Side-chain edits in a nanobody designed against a DUF2188 domain

The site on this DUF2188 domain-containing protein from Bacilli posed a problem of mixed chemistry. Its loops were rich in acidic residues, while arginines, aromatic rings and a few aliphatic side chains lay among them. A binder had to cover the nonpolar patches without leaving nearby charges stripped of water and unpaired.

Target sequence: MADNKNSDDRNQYFQDRAGTDEANFHVVPNDEEGWAVKKEGEDEPELTTGSKSEAVDKAKEMAKEAGTMAIIHNDEGRIEDQENYRQ

Starting nanobody sequence: QVQLQESGGGLVQAGGSLRLSCAASGNIFSGFDMGWYRQAPGKERELVAGITYRGSAVYADSVKGRFTISRDNAKNTVYLQMNSLKPEDTAVYYCAVLYLLTGSSGPEVDYWGQGTQVTVSS

This is the structural model for those sequences.
Amino acid sequence: MADNKNSDDRNQYFQDRAGTDEANFHVVPNDEEGWAVKKEGEDEPELTTGSKSEAVDKAKEMAKEAGTMAIIHNDEGRIEDQENYRQ
Amino acid sequence: QVQLQESGGGLVQAGGSLRLSCAASGNIFSGFDMGWYRQAPGKERELVAGITYRGSAVYADSVKGRFTISRDNAKNTVYLQMNSLKPEDTAVYYCAVLYLLTGSSGPEVDYWGQGTQVTVSS
């Protein structure tokens, strides 16, 4: 029997969902280009841009196509709004 | 913005039960994952239970089989049923909105409630 102990139950919880068709799309501050659209579970942003409104539009488009949610963060990184396309 | 209000804490003898409630206000609830954390004096907050927007649950090893997380999306409320309570369950319990961003080693917490005290006497 393996004695490997997985001590991070939080990561196990979200690893089953991240990177799937259940993933949400976030608009977050980005140091290099102002704003980024990021899919949960993936490291590379879908878009980086200096325009928050462009990032919001793209995140909503992608979330709508996926049937998930667009989550909008403010300049401080906190969630300020969302658009839910889930059935 | 989302605000969270916990209730249901109190003083209970070991072996007893309590049911915590977390009412969310704001423009969203049903699309977010939610969690319960606790913090005992002198310790860091720890995740006790999480529940996905679909209702799948995860638990800390120390509470498995004793605690049950659930949600009622029509009421924007998350519950924590705590059975077989032990003195080591004594803590302030916090409700939280959870999400996962890329580059993170685990779920991030964006909003905290005020907390509700649970005290379990021996």

All structures and outcomes were computed, not measured, with each effect judged by comparing predicted interfaces. Residues were numbered sequentially along each chain, without an antibody numbering scheme. Every edit was made to the nanobody, and each trial was built on and compared with the running best, initially the starting design.

Trial 1 changed Asn27 to Ser in CDR1, Arg54 to Tyr in CDR2 and Asp110 to Glu in CDR3, and ranked far worse. Arg54 had formed a salt bridge with target Glu22, Asp110 had hydrogen-bonded to target Arg78 and Ile79, and Asn27 had grazed target Gln82. The variant could not be placed reliably on the target, so its contacts were unknown and no single edit could be blamed.

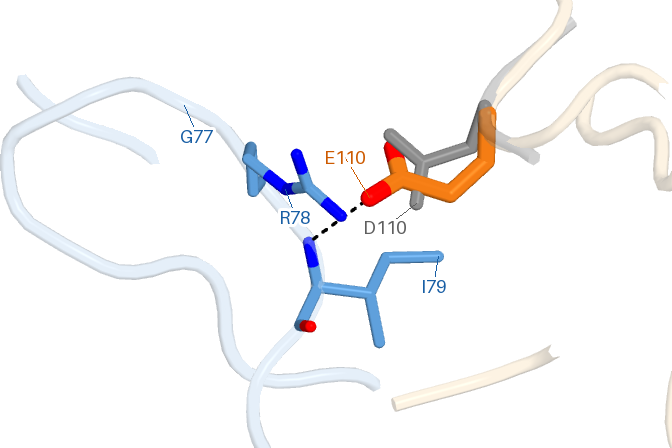
Asp110 to Glu near target Gly77, Arg78 and Ile79, with the old side chain in gray, the new one in orange and target residues in blue. Dashes in these pictures mark polar contacts in a single prediction; the text goes by what most predictions agree on, which may be fewer bonds.

In trial 2, Ser56 to Ala in CDR2 and Ser105 to Ala in CDR3 left predicted affinity about the same. Position 56 brushed target Tyr13 either way, while position 105 lost a backbone hydrogen bond to target Asn11. Neither hydroxyl appeared important at this stage, and the starting design was retained.

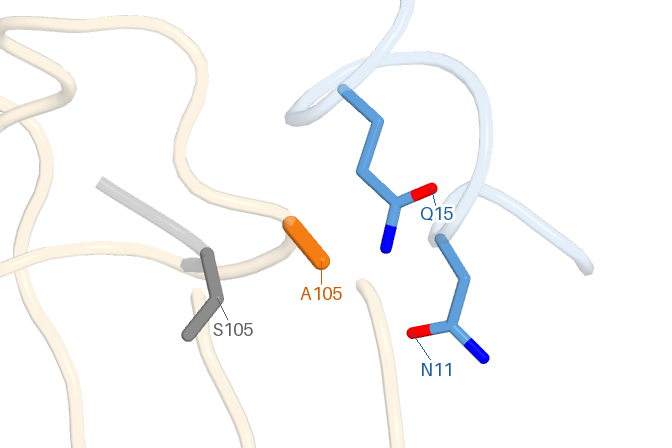
Ser105 to Ala, shown with target Asn11 and Gln15.

Trial 3, Val58 to Tyr in CDR2, ranked about level with the running best. Valine had rested against target Tyr13, and the larger ring also reached target Asp9 and Arg10. Meanwhile, binder Leu100 lost contact with target Ala18. The wider coverage brought no net gain, and the edit was not kept.

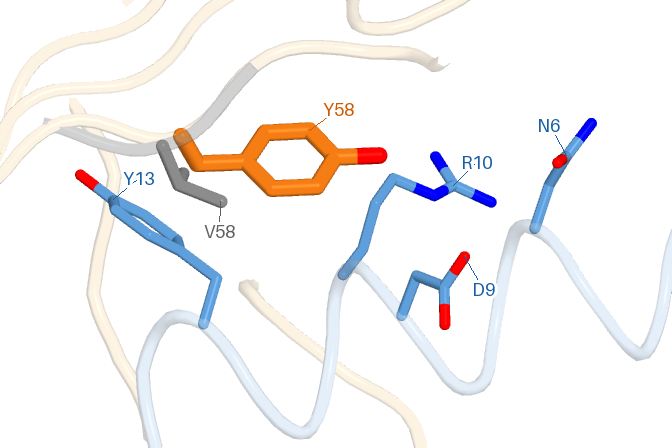
Val58 to Tyr beside target Asp9, Arg10 and Tyr13.

With Asn27 to Ile, trial 4 was expected to be a stronger binder and became the running best. Isoleucine packed against target Gln82, which asparagine had only skimmed. Binder Gly26 gained a backbone hydrogen bond to that glutamine, and binder Ile28 gained packing on target Met69 and Asn84, although Leu100 left target Ala18. The branched nonpolar side chain probably helped seat this stretch of CDR1 against the target's strands.

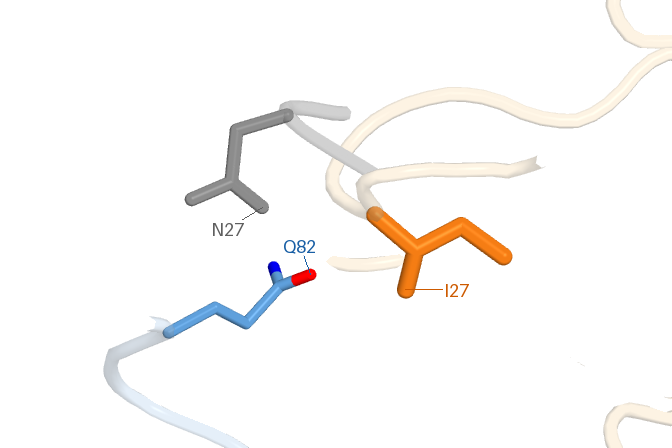
Asn27 to Ile at target Gln82, with the old binder laid onto the new pose.

Trial 5 changed Leu101 to Tyr in CDR3, and predicted affinity fell. Leucine had packed on target His26, whereas tyrosine gave up that contact and only grazed target Lys38. The longer, flatter side chain apparently fitted this spot less well, and leucine stayed.

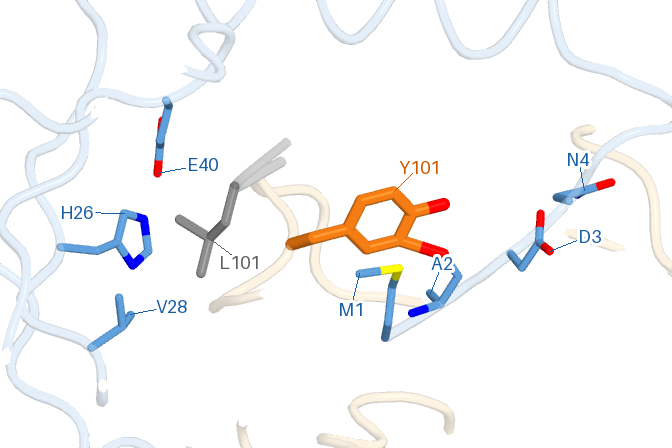
Leu101 to Tyr, shown with target His26, Val28 and Glu40.

Trial 6 combined Asp33 to Leu in CDR1 with Tyr111 to Met in CDR3 and ranked worse. Asp33 had hydrogen-bonded to target Tyr13 and formed a salt bridge with target Arg17; leucine could do neither and lay against target Phe14. Tyr111 had packed on target Ile79 and hydrogen-bonded to its backbone, while methionine barely reached target Arg78. The pose shifted, and either loss could have contributed.

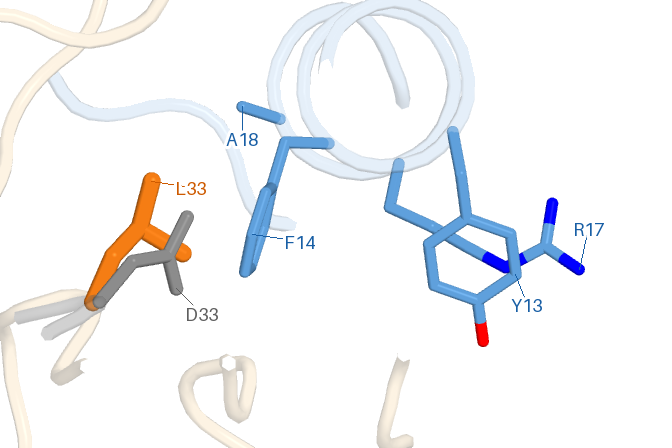
Asp33 to Leu among target Tyr13, Phe14 and Arg17.

In trial 7, Tyr53 to Arg in CDR2 and Glu108 to Asp in CDR3 raised predicted affinity, and both were carried forward. Tyrosine had packed on target Glu22 and Arg86. Arginine stayed against Glu22 and hydrogen-bonded to its backbone, while binder Ser30 gained hydrogen bonds to target Arg86. A cation plausibly suited this acidic loop. Position 108 made no stable contact before or after, which pointed toward Arg53, although the edits were never separated.

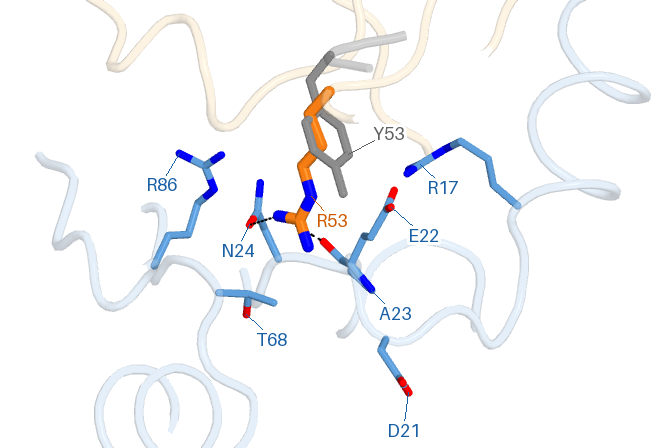
Tyr53 to Arg near target Asp21, Glu22 and Arg86.

Trial 8, Val109 to Leu and Asp110 to Gln in CDR3, ranked about the same and was not adopted. Both side chains at position 109 just brushed target Gly77. Asp110 no longer held a steady contact in the running best, and glutamine made none either, which may explain why the charge was dispensable.

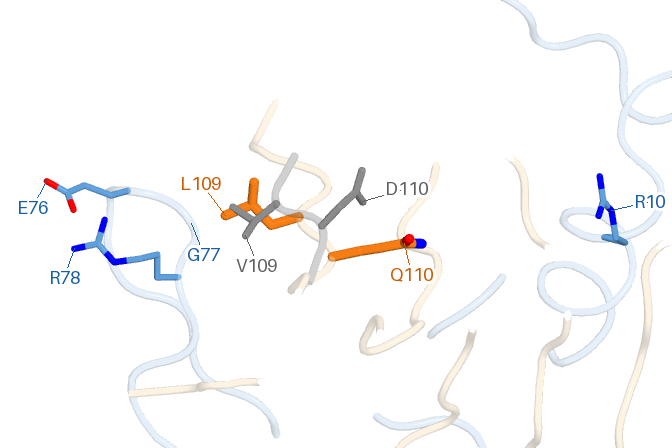
Val109 to Leu and Asp110 to Gln near target Glu76, Gly77 and Arg78.

Trial 9 changed Leu101 to Arg and Pro107 to Gln in CDR3, giving what was expected to be a weaker binder. Leucine had packed on target His26 and Glu40, but arginine found no lasting partner despite the acidic surroundings. Binder Leu100 also lost its backbone hydrogen bond with target Gly41. Position 107 made no steady contact in either form. As in trial 5, lost leucine packing was a likely cause, though removing proline may also have loosened the loop.

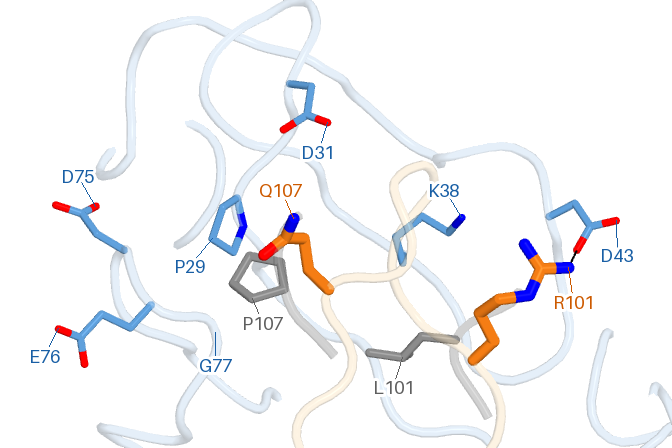
Leu101 to Arg and Pro107 to Gln, shown with target Pro29, Lys38, Asp43 and Glu76.

Predicted affinity was far lower in trial 10, after Thr52 to Lys and Arg54 to Asn in CDR2 and Tyr99 to His in CDR3. Lysine kept threonine's contact with target Tyr13 but also lay against the like-charged target Arg17. Asparagine lost the salt bridge to target Glu22. Histidine gave up tyrosine's packing on target His26, Glu40 and His73, merely grazing target Phe14. The pose shifted and CDR1 lost some packing, leaving several possible causes.

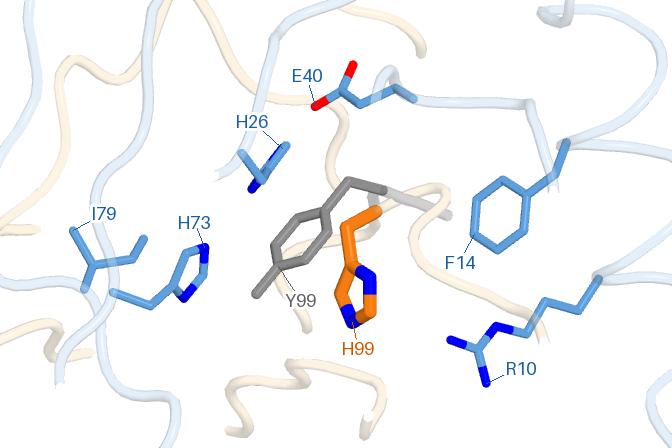
Tyr99 to His, shown with target Phe14, His26, Glu40 and His73.

Trial 11 paired Ser30 to Trp with Asp33 to Ile in CDR1 and ranked worse. Tryptophan traded serine's hydrogen bonds to target Arg86 for packing on target Asn84 and Arg86. Isoleucine, like leucine earlier, lay against target Phe14 without the polar links to target Tyr13 and Arg17. As the pose shifted, binder Phe32 left target Met69. The added nonpolar bulk apparently did not make up for these losses.

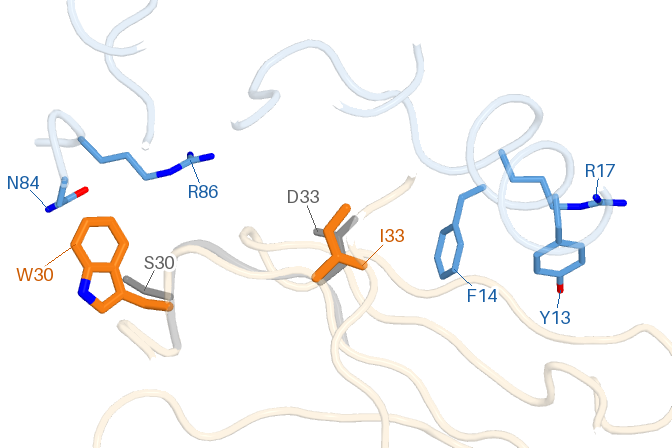
Asp33 to Ile and Ser30 to Trp, shown with target Tyr13, Phe14, Arg17, Asn84 and Arg86.

Ser104 to Arg in CDR3, the only edit in trial 12, left predicted affinity essentially unchanged and was not kept. The pose moved, but neither side chain held a steady contact with the target. An extra positive charge without a partner seemed to offer little.

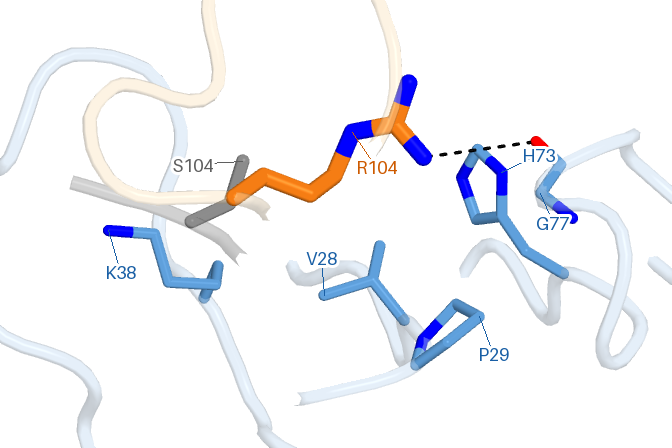
Ser104 to Arg, shown with target Val28, Pro29 and Lys38.

Trial 13, Asp33 to Gly, was expected to be a weaker binder. Glycine barely met target Phe14 and lost the links to target Tyr13 and Arg17. The pose shifted, separating binder Ser30 from target Arg86 and binder Thr52 from target Tyr13. This edit isolated position 33. Since leucine, isoleucine and glycine all accompanied a shifted pose and a worse ranking, the carboxylate probably helped orient the nanobody.

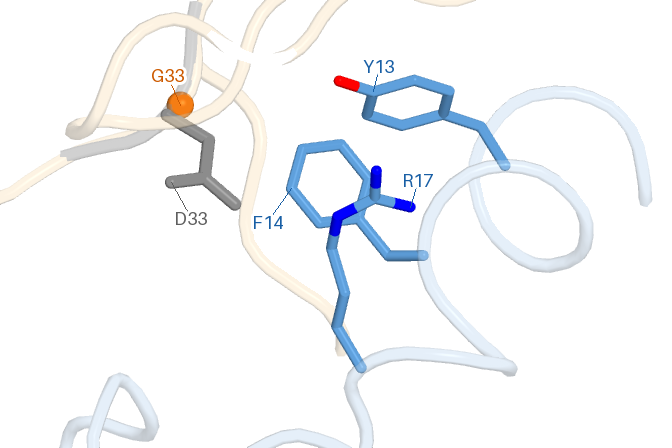
Asp33 to Gly beside target Tyr13, Phe14 and Arg17.

Trial 14 introduced Gly50 to Phe in CDR2 with Leu100 to Trp and Ser104 to Tyr in CDR3, and ranked about the same. Phe50 packed on target Tyr13, which glycine had hardly reached. Trp100 added contact with that ring while keeping leucine's packing on target Phe14 and backbone bond with target Gly41. Tyr104 made only glancing contacts. The pose shifted and binder Val58 left target Tyr13, so the rings may have largely replaced existing packing. None was retained.

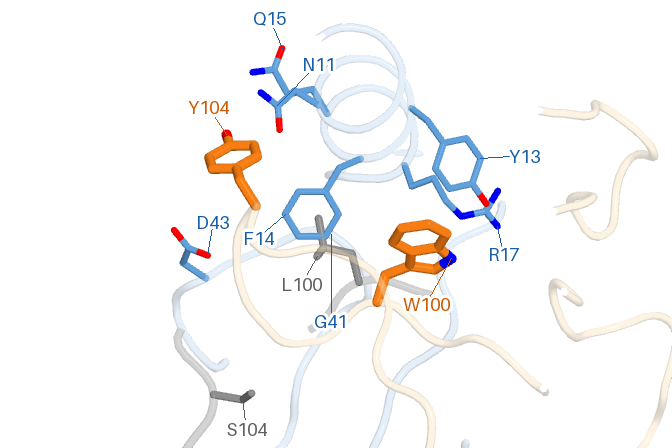
Leu100 to Trp and Ser104 to Tyr near target Asn11, Tyr13, Phe14 and Gly41.

In trial 15, Ser105 to His and Tyr111 to Asp in CDR3 lowered predicted affinity. Histidine lost serine's hydrogen bond to target Asn30. Aspartate kept tyrosine's contacts with target Ile79 and replaced packing on target Arg78 with a salt bridge. That ion pair may have been worth less than the ring's coverage, but the loss at position 105 could equally have mattered.

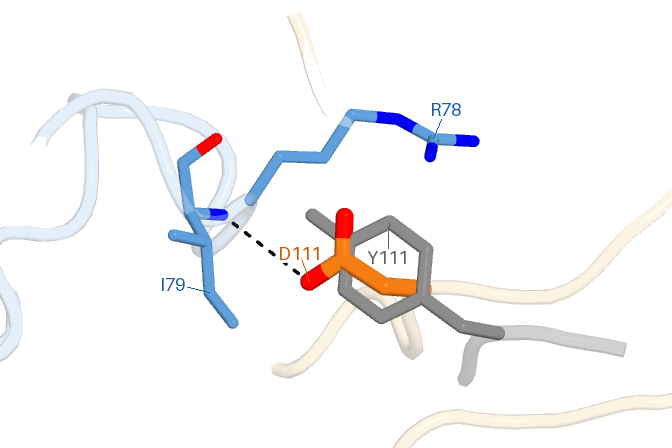
Tyr111 to Asp beside target Arg78 and Ile79.

Trial 16 changed Leu98 to Glu, Tyr99 to Leu and Ser104 to Arg, all in CDR3, and ranked better, becoming the running best. Glu98 kept leucine's packing on target Phe14 but not on target Tyr13. Leu99 only brushed target His26, Glu40 and His73, where tyrosine had packed, and Arg104 grazed target Val28 and Lys38. Binder Leu100 took over contact with target Glu40 from Leu101. These mostly lighter contacts did not explain the gain. Arg104 alone had been neutral, suggesting a role for the other edits or the combination.

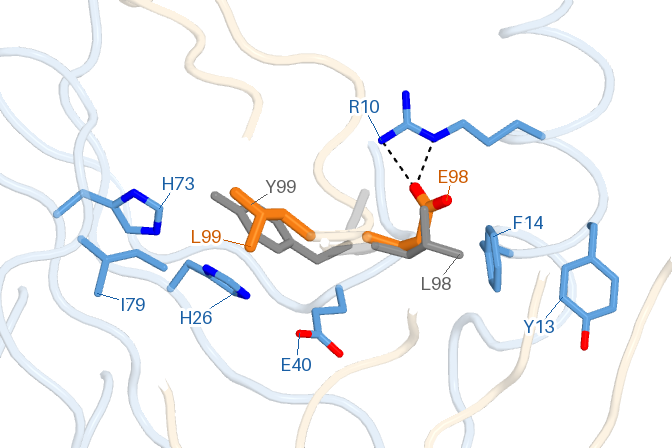
Tyr99 to Leu and Leu98 to Glu, shown with target Tyr13, Phe14, His26, Glu40 and His73.

With Ser30 to Tyr, trial 17 showed about the same predicted affinity, and serine was retained. Tyrosine replaced the hydrogen bonds to target Arg86 with packing on it and a hydrogen bond to target Asn84. Binder Arg53 also came near the like-charged Arg86. Gains and losses seemed to balance, indicating that position 30 could accept a ring.

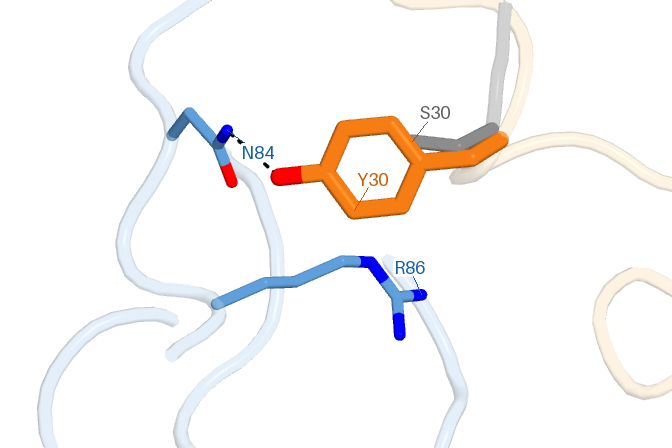
Ser30 to Tyr beside target Asn84 and Arg86.

Trial 18 made the edits Ile28 to Arg in CDR1, Arg54 to Phe in CDR2 and Val109 to His in CDR3, and was expected to be a far weaker binder. Arg28 kept a backbone hydrogen bond to target Gln82 but lost isoleucine's packing on target Met69, Gln82 and Asn84. Phe54 lay against target Glu22 and Arg86 with no salt bridge. In the shifted pose, His109 met target Arg10, whereas valine had packed on target Gly77 and Arg78. Losing both a nonpolar patch and an ion pair plausibly drove the decline.

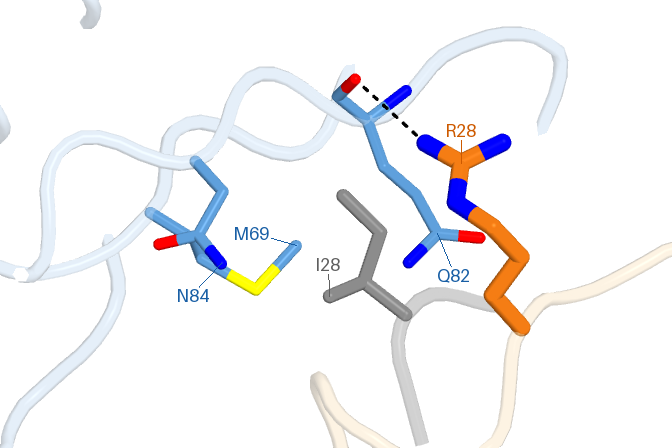
Ile28 to Arg near target Met69, Gln82 and Asn84.

Trial 19, with Ser30 to Arg and Phe32 to Tyr in CDR1 and Gly106 to Asp in CDR3, ranked worse. Arg30 lost the hydrogen bonds to target Arg86 and put a positive charge near it, as did binder Arg53. Tyr32 preserved packing on target Met69 and Ile71 and added a hydrogen bond to target Gln82. Asp106 formed a salt bridge with target Lys38, but binder Ser105 lost its bond to target Asn30. Repulsion or an altered CDR3 loop may have outweighed the new bonds.

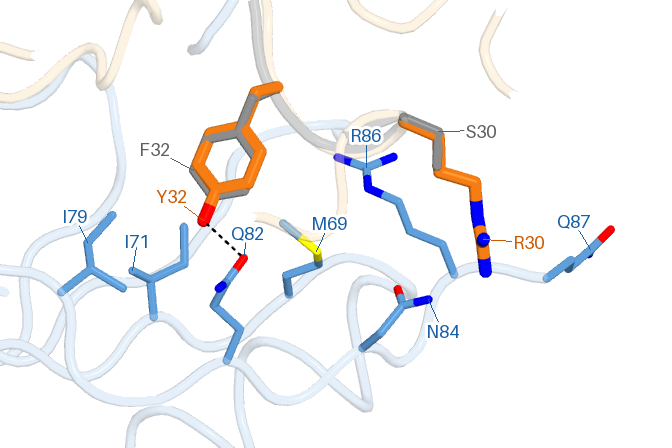
Phe32 to Tyr and Ser30 to Arg, shown with target Met69, Ile71, Gln82 and Arg86.

The overall best was the design from trial 16, which carried Asn27 to Ile, Tyr53 to Arg, Leu98 to Glu, Tyr99 to Leu, Ser104 to Arg and Glu108 to Asp. It ranked far better than the starting design, and its interface was predicted with confidence.

Final nanobody sequence: QVQLQESGGGLVQAGGSLRLSCAASGIIFSGFDMGWYRQAPGKERELVAGITRRGSAVYADSVKGRFTISRDNAKNTVYLQMNSLKPEDTAVYYCAVELLLTGRSGPDVDYWGQGTQVTVSS

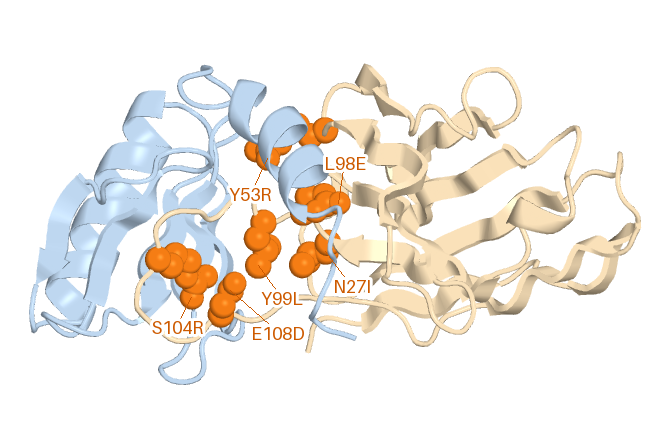
The whole final complex, with the target in pale blue, the binder in pale orange and side chains that differ from the start as orange spheres.

Overall, the predictions favored nonpolar CDR1 side chains against the target's strands: Ile27 on target Gln82, with Ile28 and Phe32 covering target Met69, Ile71 and Asn84. In CDR2 they favored arginines at positions 53 and 54, which ended up in salt bridges with target Glu40 and Glu22, respectively. Every trial that replaced Arg54 ranked far worse, though always alongside other edits. Aspartate was preferred at position 33, even though in the final model it packed on target Phe14 without its earlier salt bridge. In CDR3, the favored pattern was leucine at position 101 against target His26, a hydrophobic residue at position 100 on target Phe14 and, less certainly, tyrosine at position 111 over target Arg78 and Ile79.

The predictions argued against removing those charges, replacing Leu101 with a longer side chain and, more tentatively, placing new cations beside target Arg17 or Arg86. Extra aromatic bulk around target Tyr13 brought no predicted gain, and neither did a positive charge added alone without a partner.